A tyrosine near the C-terminus of a bacterial DUF2892 domain-containing protein marks a largely helical site, where isoleucine and alanine side chains lie among several arginines. This protein is the target for a series of nanobody variants. All structures and changes in binding described here are computed, and none has been checked by experiment.

Target sequence: MNSPNRADATISAADRVRRSTPSHSNVEIDRQTDRNIRRYIGASREAILARIHQLDKEWDIERVIEVNASSLALTGLVLGLTVDKRWFALSGTVLSFLLQHGLQGWCPPVPILRRLGFRTRREIDREKYALKAYLT

Starting nanobody: EVQLVESGGGLVQPGGSLTLSCAASGFTFDFWVSAWYRQAPGKKRELVAGIYSDGGTKYDDSVKGRFTISRDNAKNSVYLQMNSLRAEDTAVYYCARFTQWEYLVQSRVWGQGTLVTVSS

Structure prediction before any mutation:
């Protein structure tokens, strides 16, 4: 029936960010995903495959957080070693937010990113698999 | 297993009307789209009309104003009212229903098709 190990891993990652996101942001993201899916019901196979390719390239919110946090932490480290020790506070703060995100699925940037429409990989895949159903 | 059974096809004169129906049987999930497709000989299967779970509809440009899609949730059925039929509407009409079993498991189920012939 279900594939519990694969489903559990997907639900856990998506649940943490969605659980910590205000419901209106989740609703708007889901509504936009539904609009995207509906747009393609009569589309050619080539158009659907091109959209699936775009979805595979879309950065999920976790990747956005990881890249931005590591970049800022590295910046703070370099400036703390070369300019002023106070720059280590930037690294410390960013790494604390990243740790919080790892434990809880939330940190202060998450609400802003969700309001801007950044989706979890599970949410992106929902669109992808709906589009794949059009090809069957 | 969900099965879709189309009915209502047949021979009709140009300008005539037909109503196609699509009844679902077996285990049924909430669907998010039900649709009608058609396939003329030697052509690709193309979307004719769709109806979403919220009642929204979509029609191919070639059938707008002539065809109407509707549903009856109590009978688990979807209908296609075809008016002002033309010879180019001749095709096998297929019902499709898009269902979601889990968040990431979605599928399309086809019926076996019903032939509509528009001829003098």
């Amino acid at each position: 029936m279900n594939s519990p190990n694969r489903a559990d891993a997907t639900i856990s990652a998506a649940d943490r960010v969605r659980r910590s996101t205000p419901s209106h942001s989740n609703v708007e993201i889901d509504r936009q995903t539904d609009r995207n899916i509906r747009r393609y019901i009569g589309a050619s196979r080539e158009a659907i495959l091109a959209r699936i390719h775009q979805l595979d390239k879309e950065w999920d919110i976790e990747r956005v957080i990881e890249v931005n946090a590591s970049s800022l932490a590295l910046t703070g480290l370099v400036l703390g070693l070369t300019v002023d020790k106070r720059w280590f506070a930037l690294s410390g703060t960013v790494l604390s937010f990243l740790l919080q995100h790892g434990l809880q699925g939330w940190c202060p940037p998450v609400p802003i990113l969700r309001r801007l429409g950044f989706r979890t990989r599970r949410e992106i895949d929902r669109e992808k698999y709906a589009l794949k159903a059009y090809l069957t | 297993e969900v099965q879709l059974v189309e009915s209502g096809g047949g021979l009709v004169q140009p300008g005539g009307s037909l109503t196609l129906s699509c009844a679902a049987s077996g285990f049924t999930f909430d669907f998010w789209v039900s649709a009608w497709y058609r396939q003329a000989p030697g052509k690709k299967r193309e979307l004719v009309a769709g109806i979403y779970s919220d009642g929204g509809t979509k029609y191919d440009d070639s059938v707008k104003g002539r065809f109407t899609i509707s549903r009856d949730n109590a009978k688990n059925s979807v209908y296609l009212q075809m008016n002002s039929l033309r010879a180019e509407d001749t095709a096998v009409y297929y019902c499709a229903r898009f269902t979601q079993w889990e968040y990431l498991v979605q599928s399309r189920v086809w019926g076996q098709g019903t032939l509509v012939t528009v001829s003098s």

Residues are numbered sequentially along each chain, not by an antibody scheme. Initially, that tyrosine, target Tyr134, meets nanobody Trp32 in the first binding loop (CDR1) and Phe98 and Arg108 in CDR3, while CDR2 lies against target Arg38 and Ile41. Every mutation is made in the parent, the best nanobody so far.

## Variant 1: positions 58 and 108

With serine in place of Lys58 and tryptophan in place of Arg108, computed binding goes down sharply. In the parent, Lys58 of CDR2 rests on target Ile41, and Arg108 hydrogen-bonds to the target backbone at Tyr134 and Thr136. The variant cannot be placed reliably on the target, and neither mutation can be blamed alone.

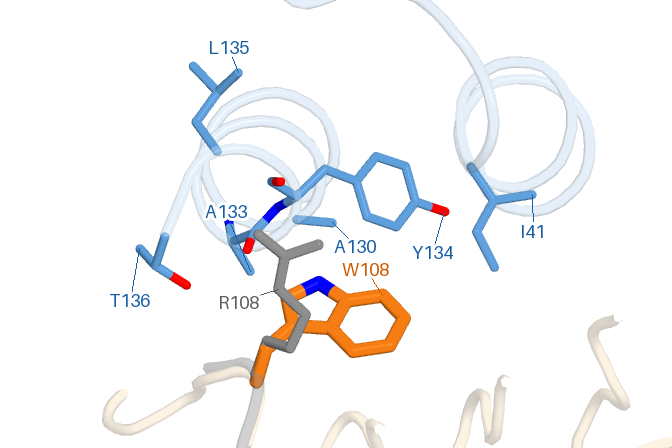
Tryptophan (orange) in place of Arg108 (gray), overlaid on the parent's pose, with target residues including Tyr134 and Thr136 in blue. Dashes in these pictures mark polar contacts in a single prediction; some don't hold up in repeat predictions, and the text doesn't count them.

## Variant 2: position 52

Phenylalanine in place of Tyr52 sends computed binding up. This CDR2 ring still lies against target Arg38 and now also reaches Ile41, which may suit a ring without a polar hydroxyl. Nanobody Lys58 gains a hydrogen bond to the backbone of target Arg39, while nanobody Val33 loses touch with target Ile41. This variant becomes the parent.

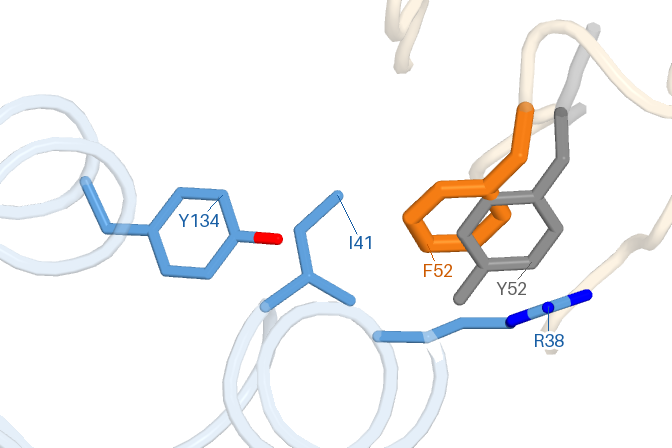
Phenylalanine in place of Tyr52, with target Arg38, Ile41 and Tyr134.

## Variant 3: positions 52 and 98

Leucine in place of Phe52, with aspartate in place of Phe98, brings computed binding far down. The parent's rings cover target Arg38 and Ile41, and Ala133 and Tyr134, respectively. No dependable complex emerges without them. Burying a charge at 98 is plausibly costly, although its effect is not isolated.

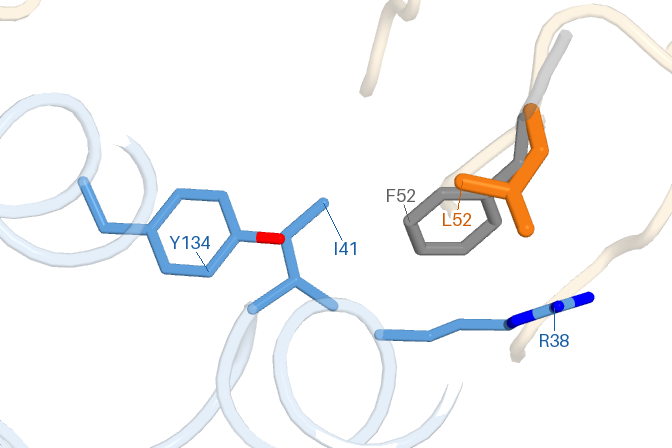
Leucine in place of Phe52, overlaid on the parent's pose, with target Arg38, Ile41 and Tyr134.

## Variant 4: positions 32 and 58

When tyrosine stands in place of Trp32 and aspartate in place of Lys58, computed binding drops steeply. Trp32 spans target Ile37, Ala130 and Tyr134 in the parent, and Lys58 donates a hydrogen bond to the target backbone that aspartate could not supply. The variant's position is too uncertain to show which contacts survive.

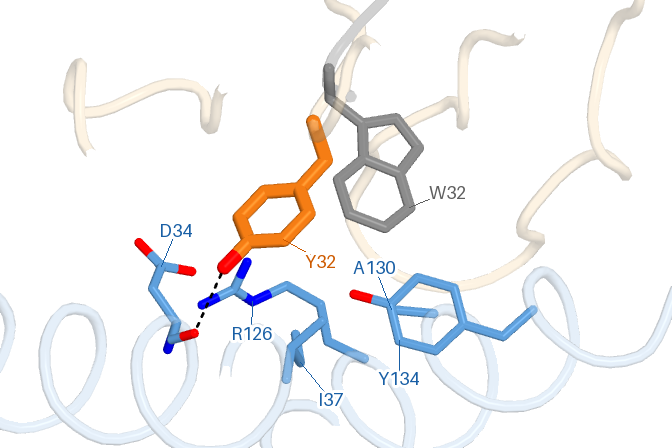
Tyrosine in place of Trp32, with target Ile37, Ala130 and Tyr134.

## Variant 5: positions 98 and 108

Glutamine in place of Phe98 and tryptophan in place of Arg108 take computed binding a long way down, leaving no trustworthy bound arrangement. Both original residues hold the target's C-terminal end, around Tyr134. Giving up an apolar ring and a flexible hydrogen-bond donor together probably undermines that hold.

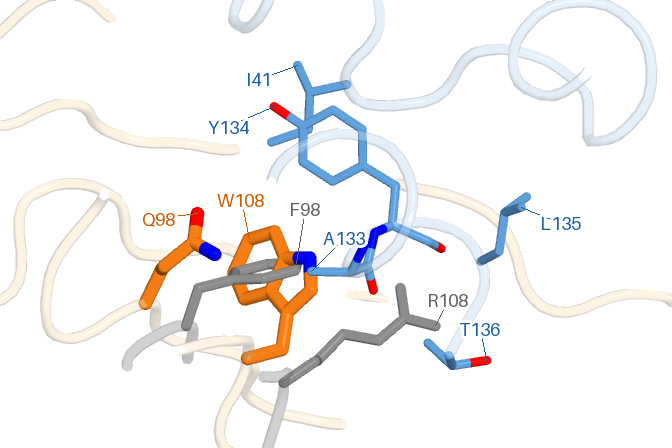
Glutamine in place of Phe98 and tryptophan in place of Arg108, with target Ala133, Tyr134 and Thr136.

## Variant 6: positions 105 and 106

With tryptophan in place of Val105 and tyrosine in place of Gln106, both in CDR3, computed binding goes up. The glutamine only grazes the target, whereas tyrosine settles against target Arg126, Tyr129 and Ala130. Neither residue at 105 makes a lasting contact. The new packing may explain the gain, but the mutations are tested together, and both pass into the parent.

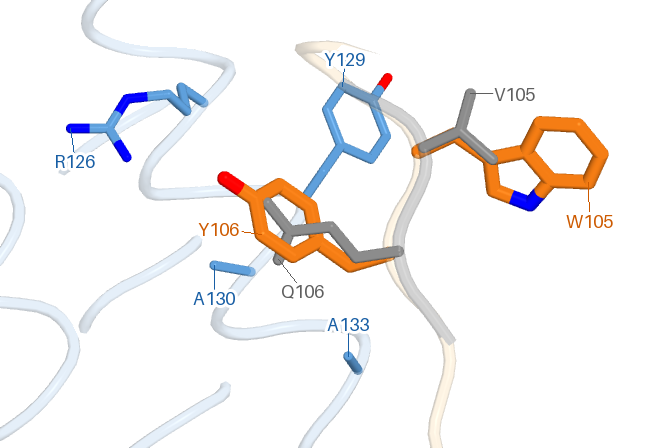
Tryptophan in place of Val105 and tyrosine in place of Gln106, with target Arg126, Tyr129 and Ala130.

## Variant 7: position 54

Tyrosine in place of Asp54 lowers computed binding. This CDR2 position trades a salt bridge with target Arg38 for packing against target Asp34. A neutral ring apparently cannot make up for the lost charge pair, so the parent keeps aspartate.

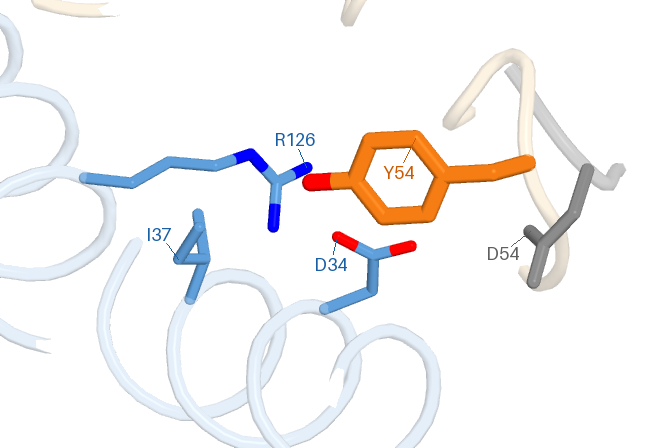
Tyrosine in place of Asp54, with the parent overlaid on the variant's pose, beside target Asp34 and Ile37.

## Variant 8: position 104

With glutamine in place of Leu104, computed binding goes down. The CDR3 leucine sits against target Asp125, Arg126 and Tyr129; glutamine keeps only the latter two, as the nanobody shifts and its Tyr103 meets target Glu123. Although these target residues are polar, their carbon-rich portions probably favor an apolar partner.

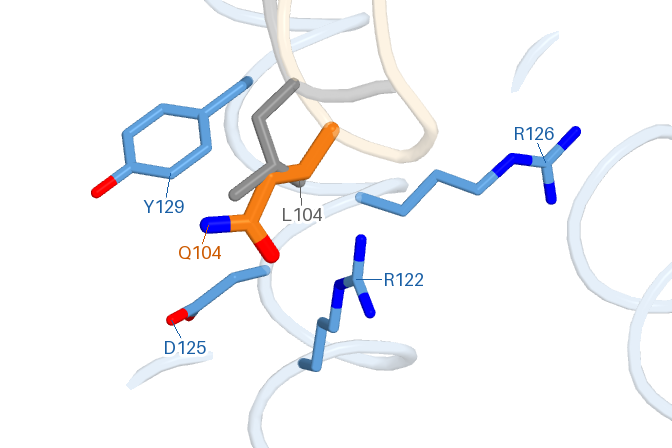
Glutamine in place of Leu104, with target Asp125, Arg126 and Tyr129.

## Variant 9: position 32

Leucine in place of Trp32 leaves computed binding about level. It retains target Ile37 and Tyr134 but no longer reaches Ala130, and nanobody Arg108 stops packing against target Tyr134. A smaller hydrophobic side chain seems sufficient here, though the parent retains tryptophan.

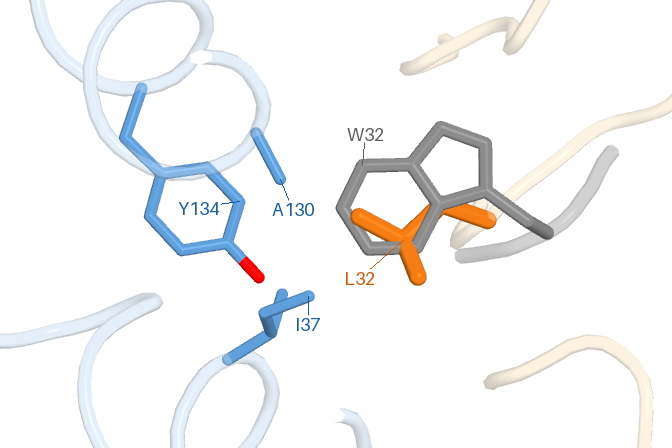
Leucine in place of Trp32, with target Ile37, Ala130 and Tyr134.

## Variant 10: positions 33 and 106

Leucine in place of Val33, together with serine in place of Tyr106, raises computed binding. In CDR1, the longer leucine adds target Tyr134 to valine's contact with Ile41. Serine keeps only target Ala130 from the tyrosine's patch.

The nanobody repositions: its Gln100 hydrogen-bonds to target Arg126, and its Glu102 backbone to target Arg122. Its Trp32 exchanges target Tyr134 for Ile41, while framework Leu47 leaves target Ile41 and Gly42. The benefit may come from this broader rearrangement, and both mutations are carried forward.

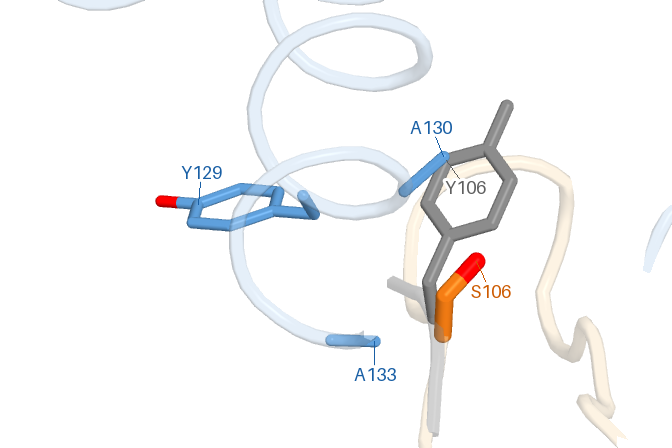
Serine in place of Tyr106, with the parent overlaid on the variant's pose, beside target Tyr129, Ala130 and Ala133.

## Variant 11: positions 101 and 105

Threonine in place of Trp101 and proline in place of Trp105 drive computed binding far down. Trp101 only brushes target Asp8, and threonine finds no stable partner. Trp105 now rests on target Tyr129, as does proline. However, the nanobody shifts, and its Tyr103 loses hydrogen bonds that it makes in the parent to target Arg18 and Asp30. A change in CDR3 shape, perhaps from proline's restricted backbone, could be responsible.

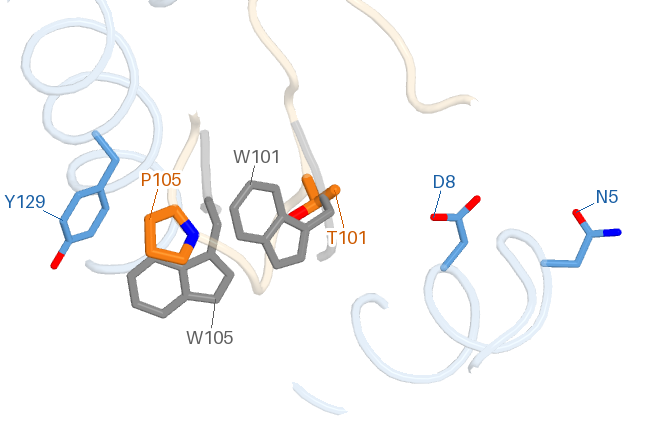
Threonine in place of Trp101 and proline in place of Trp105, with target Asp8 and Tyr129.

## Variant 12: positions 32 and 56

With tyrosine in place of Trp32 and glutamate in place of Gly56, computed binding falls. Glutamate gives CDR2 a new salt bridge to target Arg38, which glycine scarcely reaches. Tyrosine, however, gives up tryptophan's packing against target Ile37 and Ile41 and merely skims Ala130 and Ala133. The nanobody moves, and its Gln100 loses the bond to target Arg126. The added charge pair seems not to offset these losses.

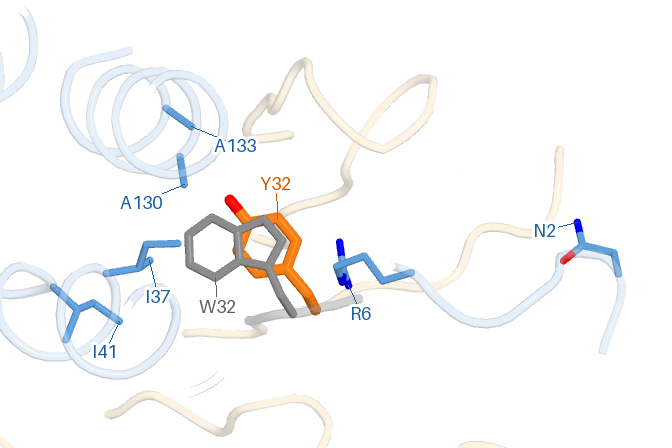
Tyrosine in place of Trp32, with target Ile37, Ile41, Ala130 and Ala133.

## Variant 13: positions 98 and 108

Tryptophan in place of Phe98 and isoleucine in place of Arg108 cut computed binding heavily, and no convincing complex is predicted. The larger ring may crowd target Ala133 and Tyr134, while isoleucine cannot reproduce arginine's hydrogen bonds to the target backbone. Either or both could matter.

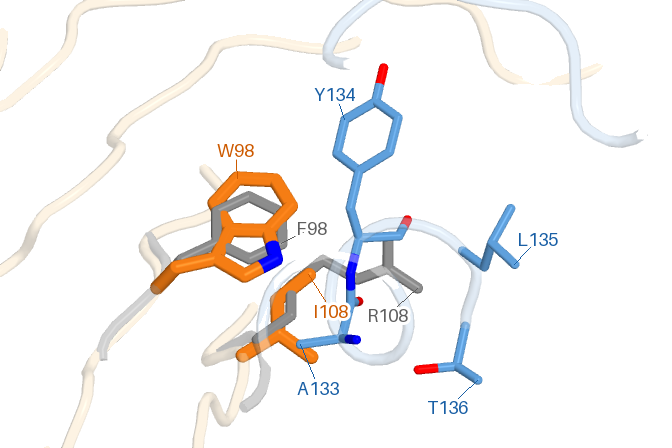
Tryptophan in place of Phe98 and isoleucine in place of Arg108, overlaid on the parent's pose, with target Ala133, Tyr134 and Thr136.

## Variant 14: positions 58 and 103

With isoleucine in place of Lys58 and tryptophan in place of Tyr103, computed binding is essentially unchanged. Lysine's hydrogen bonds, now to the backbone of target Arg38 and Ile41, give way to packing against Ile41. Tyr103 engages target Asp8, Arg18, Asp30, Arg122, Glu123 and Arg126, but tryptophan keeps only Arg126, whose bond to nanobody Gln100 also disappears. New packing by nanobody Trp32, Leu47 and Arg108 may compensate, although the contacts do not fully explain the tie. The parent stays.

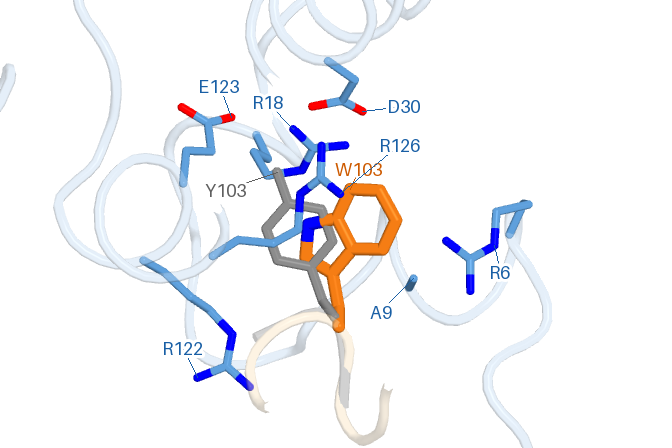
Tryptophan in place of Tyr103, with target Arg18, Asp30, Arg122 and Arg126.

## Variant 15: position 53

Arginine in place of Ser53 makes little difference to computed binding and is not retained. Neither side chain engages the target persistently from this CDR2 position. The nanobody shifts, with its Leu47 regaining target Ile41 and Gly42 and its Tyr103 no longer packing against target Asp30, among other exchanges that appear to balance.

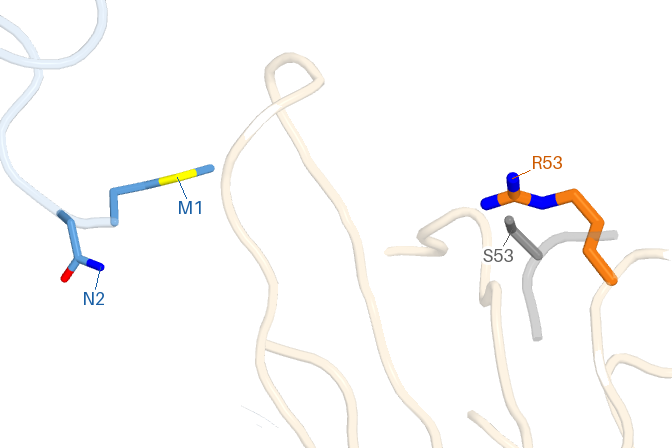
Arginine in place of Ser53, with target Met1 and Asn2.

## Variant 16: position 103

Alanine in place of Tyr103 moves computed binding down. The tyrosine's hydrogen bonds and broad packing shrink to a glancing contact with target Arg122, and nanobody Gln100 loses its bond to target Arg126. Since the tryptophan variant holds level without those bonds, aromatic bulk may be what matters, although that variant also alters position 58.

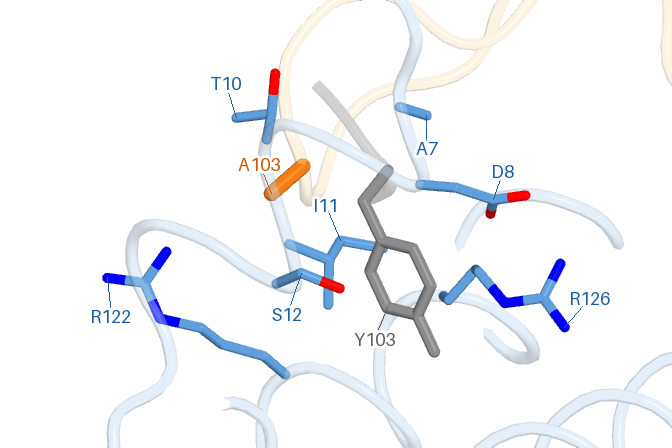
Alanine in place of Tyr103, with target Asp8, Arg122 and Arg126.

## Variant 17: positions 100 and 102

With leucine in place of Gln100 and arginine in place of Glu102, computed binding goes down. Leucine cannot keep the hydrogen bond to target Arg126 and hardly reaches target Met1. Arginine loses the glutamate's packing against target Ile11 and its backbone bonds to target Asp8 and Arg122. Nanobody Tyr103 also parts from target Arg18. A more positive CDR3 may be ill suited to this arginine-rich surface, and neither mutation is kept.

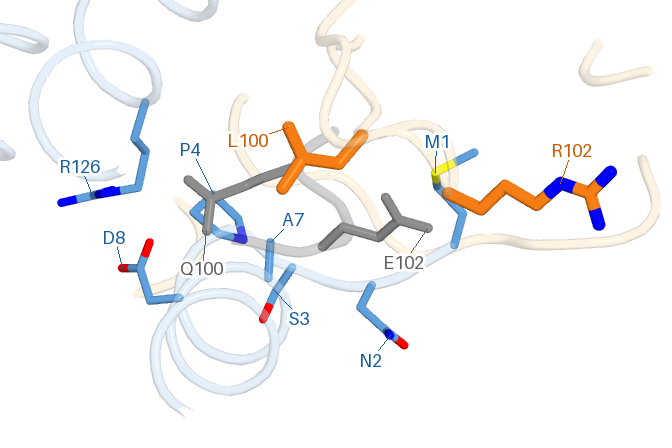
Leucine in place of Gln100 and arginine in place of Glu102, with target Met1, Asp8 and Arg126.

## What the predictions favor

The best design is variant 10: EVQLVESGGGLVQPGGSLTLSCAASGFTFDFWLSAWYRQAPGKKRELVAGIFSDGGTKYDDSVKGRFTISRDNAKNSVYLQMNSLRAEDTAVYYCARFTQWEYLWSSRVWGQGTLVTVSS

It carries leucine in place of Val33, phenylalanine in place of Tyr52, tryptophan in place of Val105 and serine in place of Gln106. Its computed binding is far above that of the start, and its interface is predicted with moderate confidence.

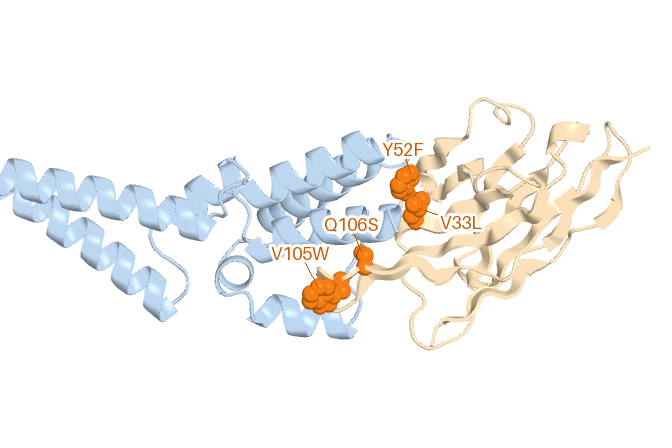
The whole final complex, with the target pale blue, the nanobody pale orange and side chains that differ from the start as orange spheres.

The predictions favor hydrophobic cover for target Ile37, Ile41, Ala133 and Tyr134. The nanobody supplies it with tryptophan at 32 (leucine does about as well in an earlier parent), leucine at 33, and phenylalanine at 52 and 98. Around this patch, nanobody Asp54 pairs with target Arg38, and nanobody Arg108 bonds to the target's C-terminal backbone. Every variant altering 98 or 108 fares far worse, though neither position is tested alone.

Along the target helix from Arg122 to Ala130, the favored CDR3 has a large aromatic residue at 103 and an apolar leucine at 104. Paired mutations also support keeping Gln100, Glu102 and the tryptophans at 101 and 105, and suggest that a small residue suffices at 106.

The predictions argue against removing the charge at 54, shrinking 103 to alanine or making 104 polar. With less certainty about individual causes, they also disfavor tyrosine at 32, serine or aspartate at 58, polar or larger residues at 98, arginine at 102, proline at 105 and hydrophobic residues at 108.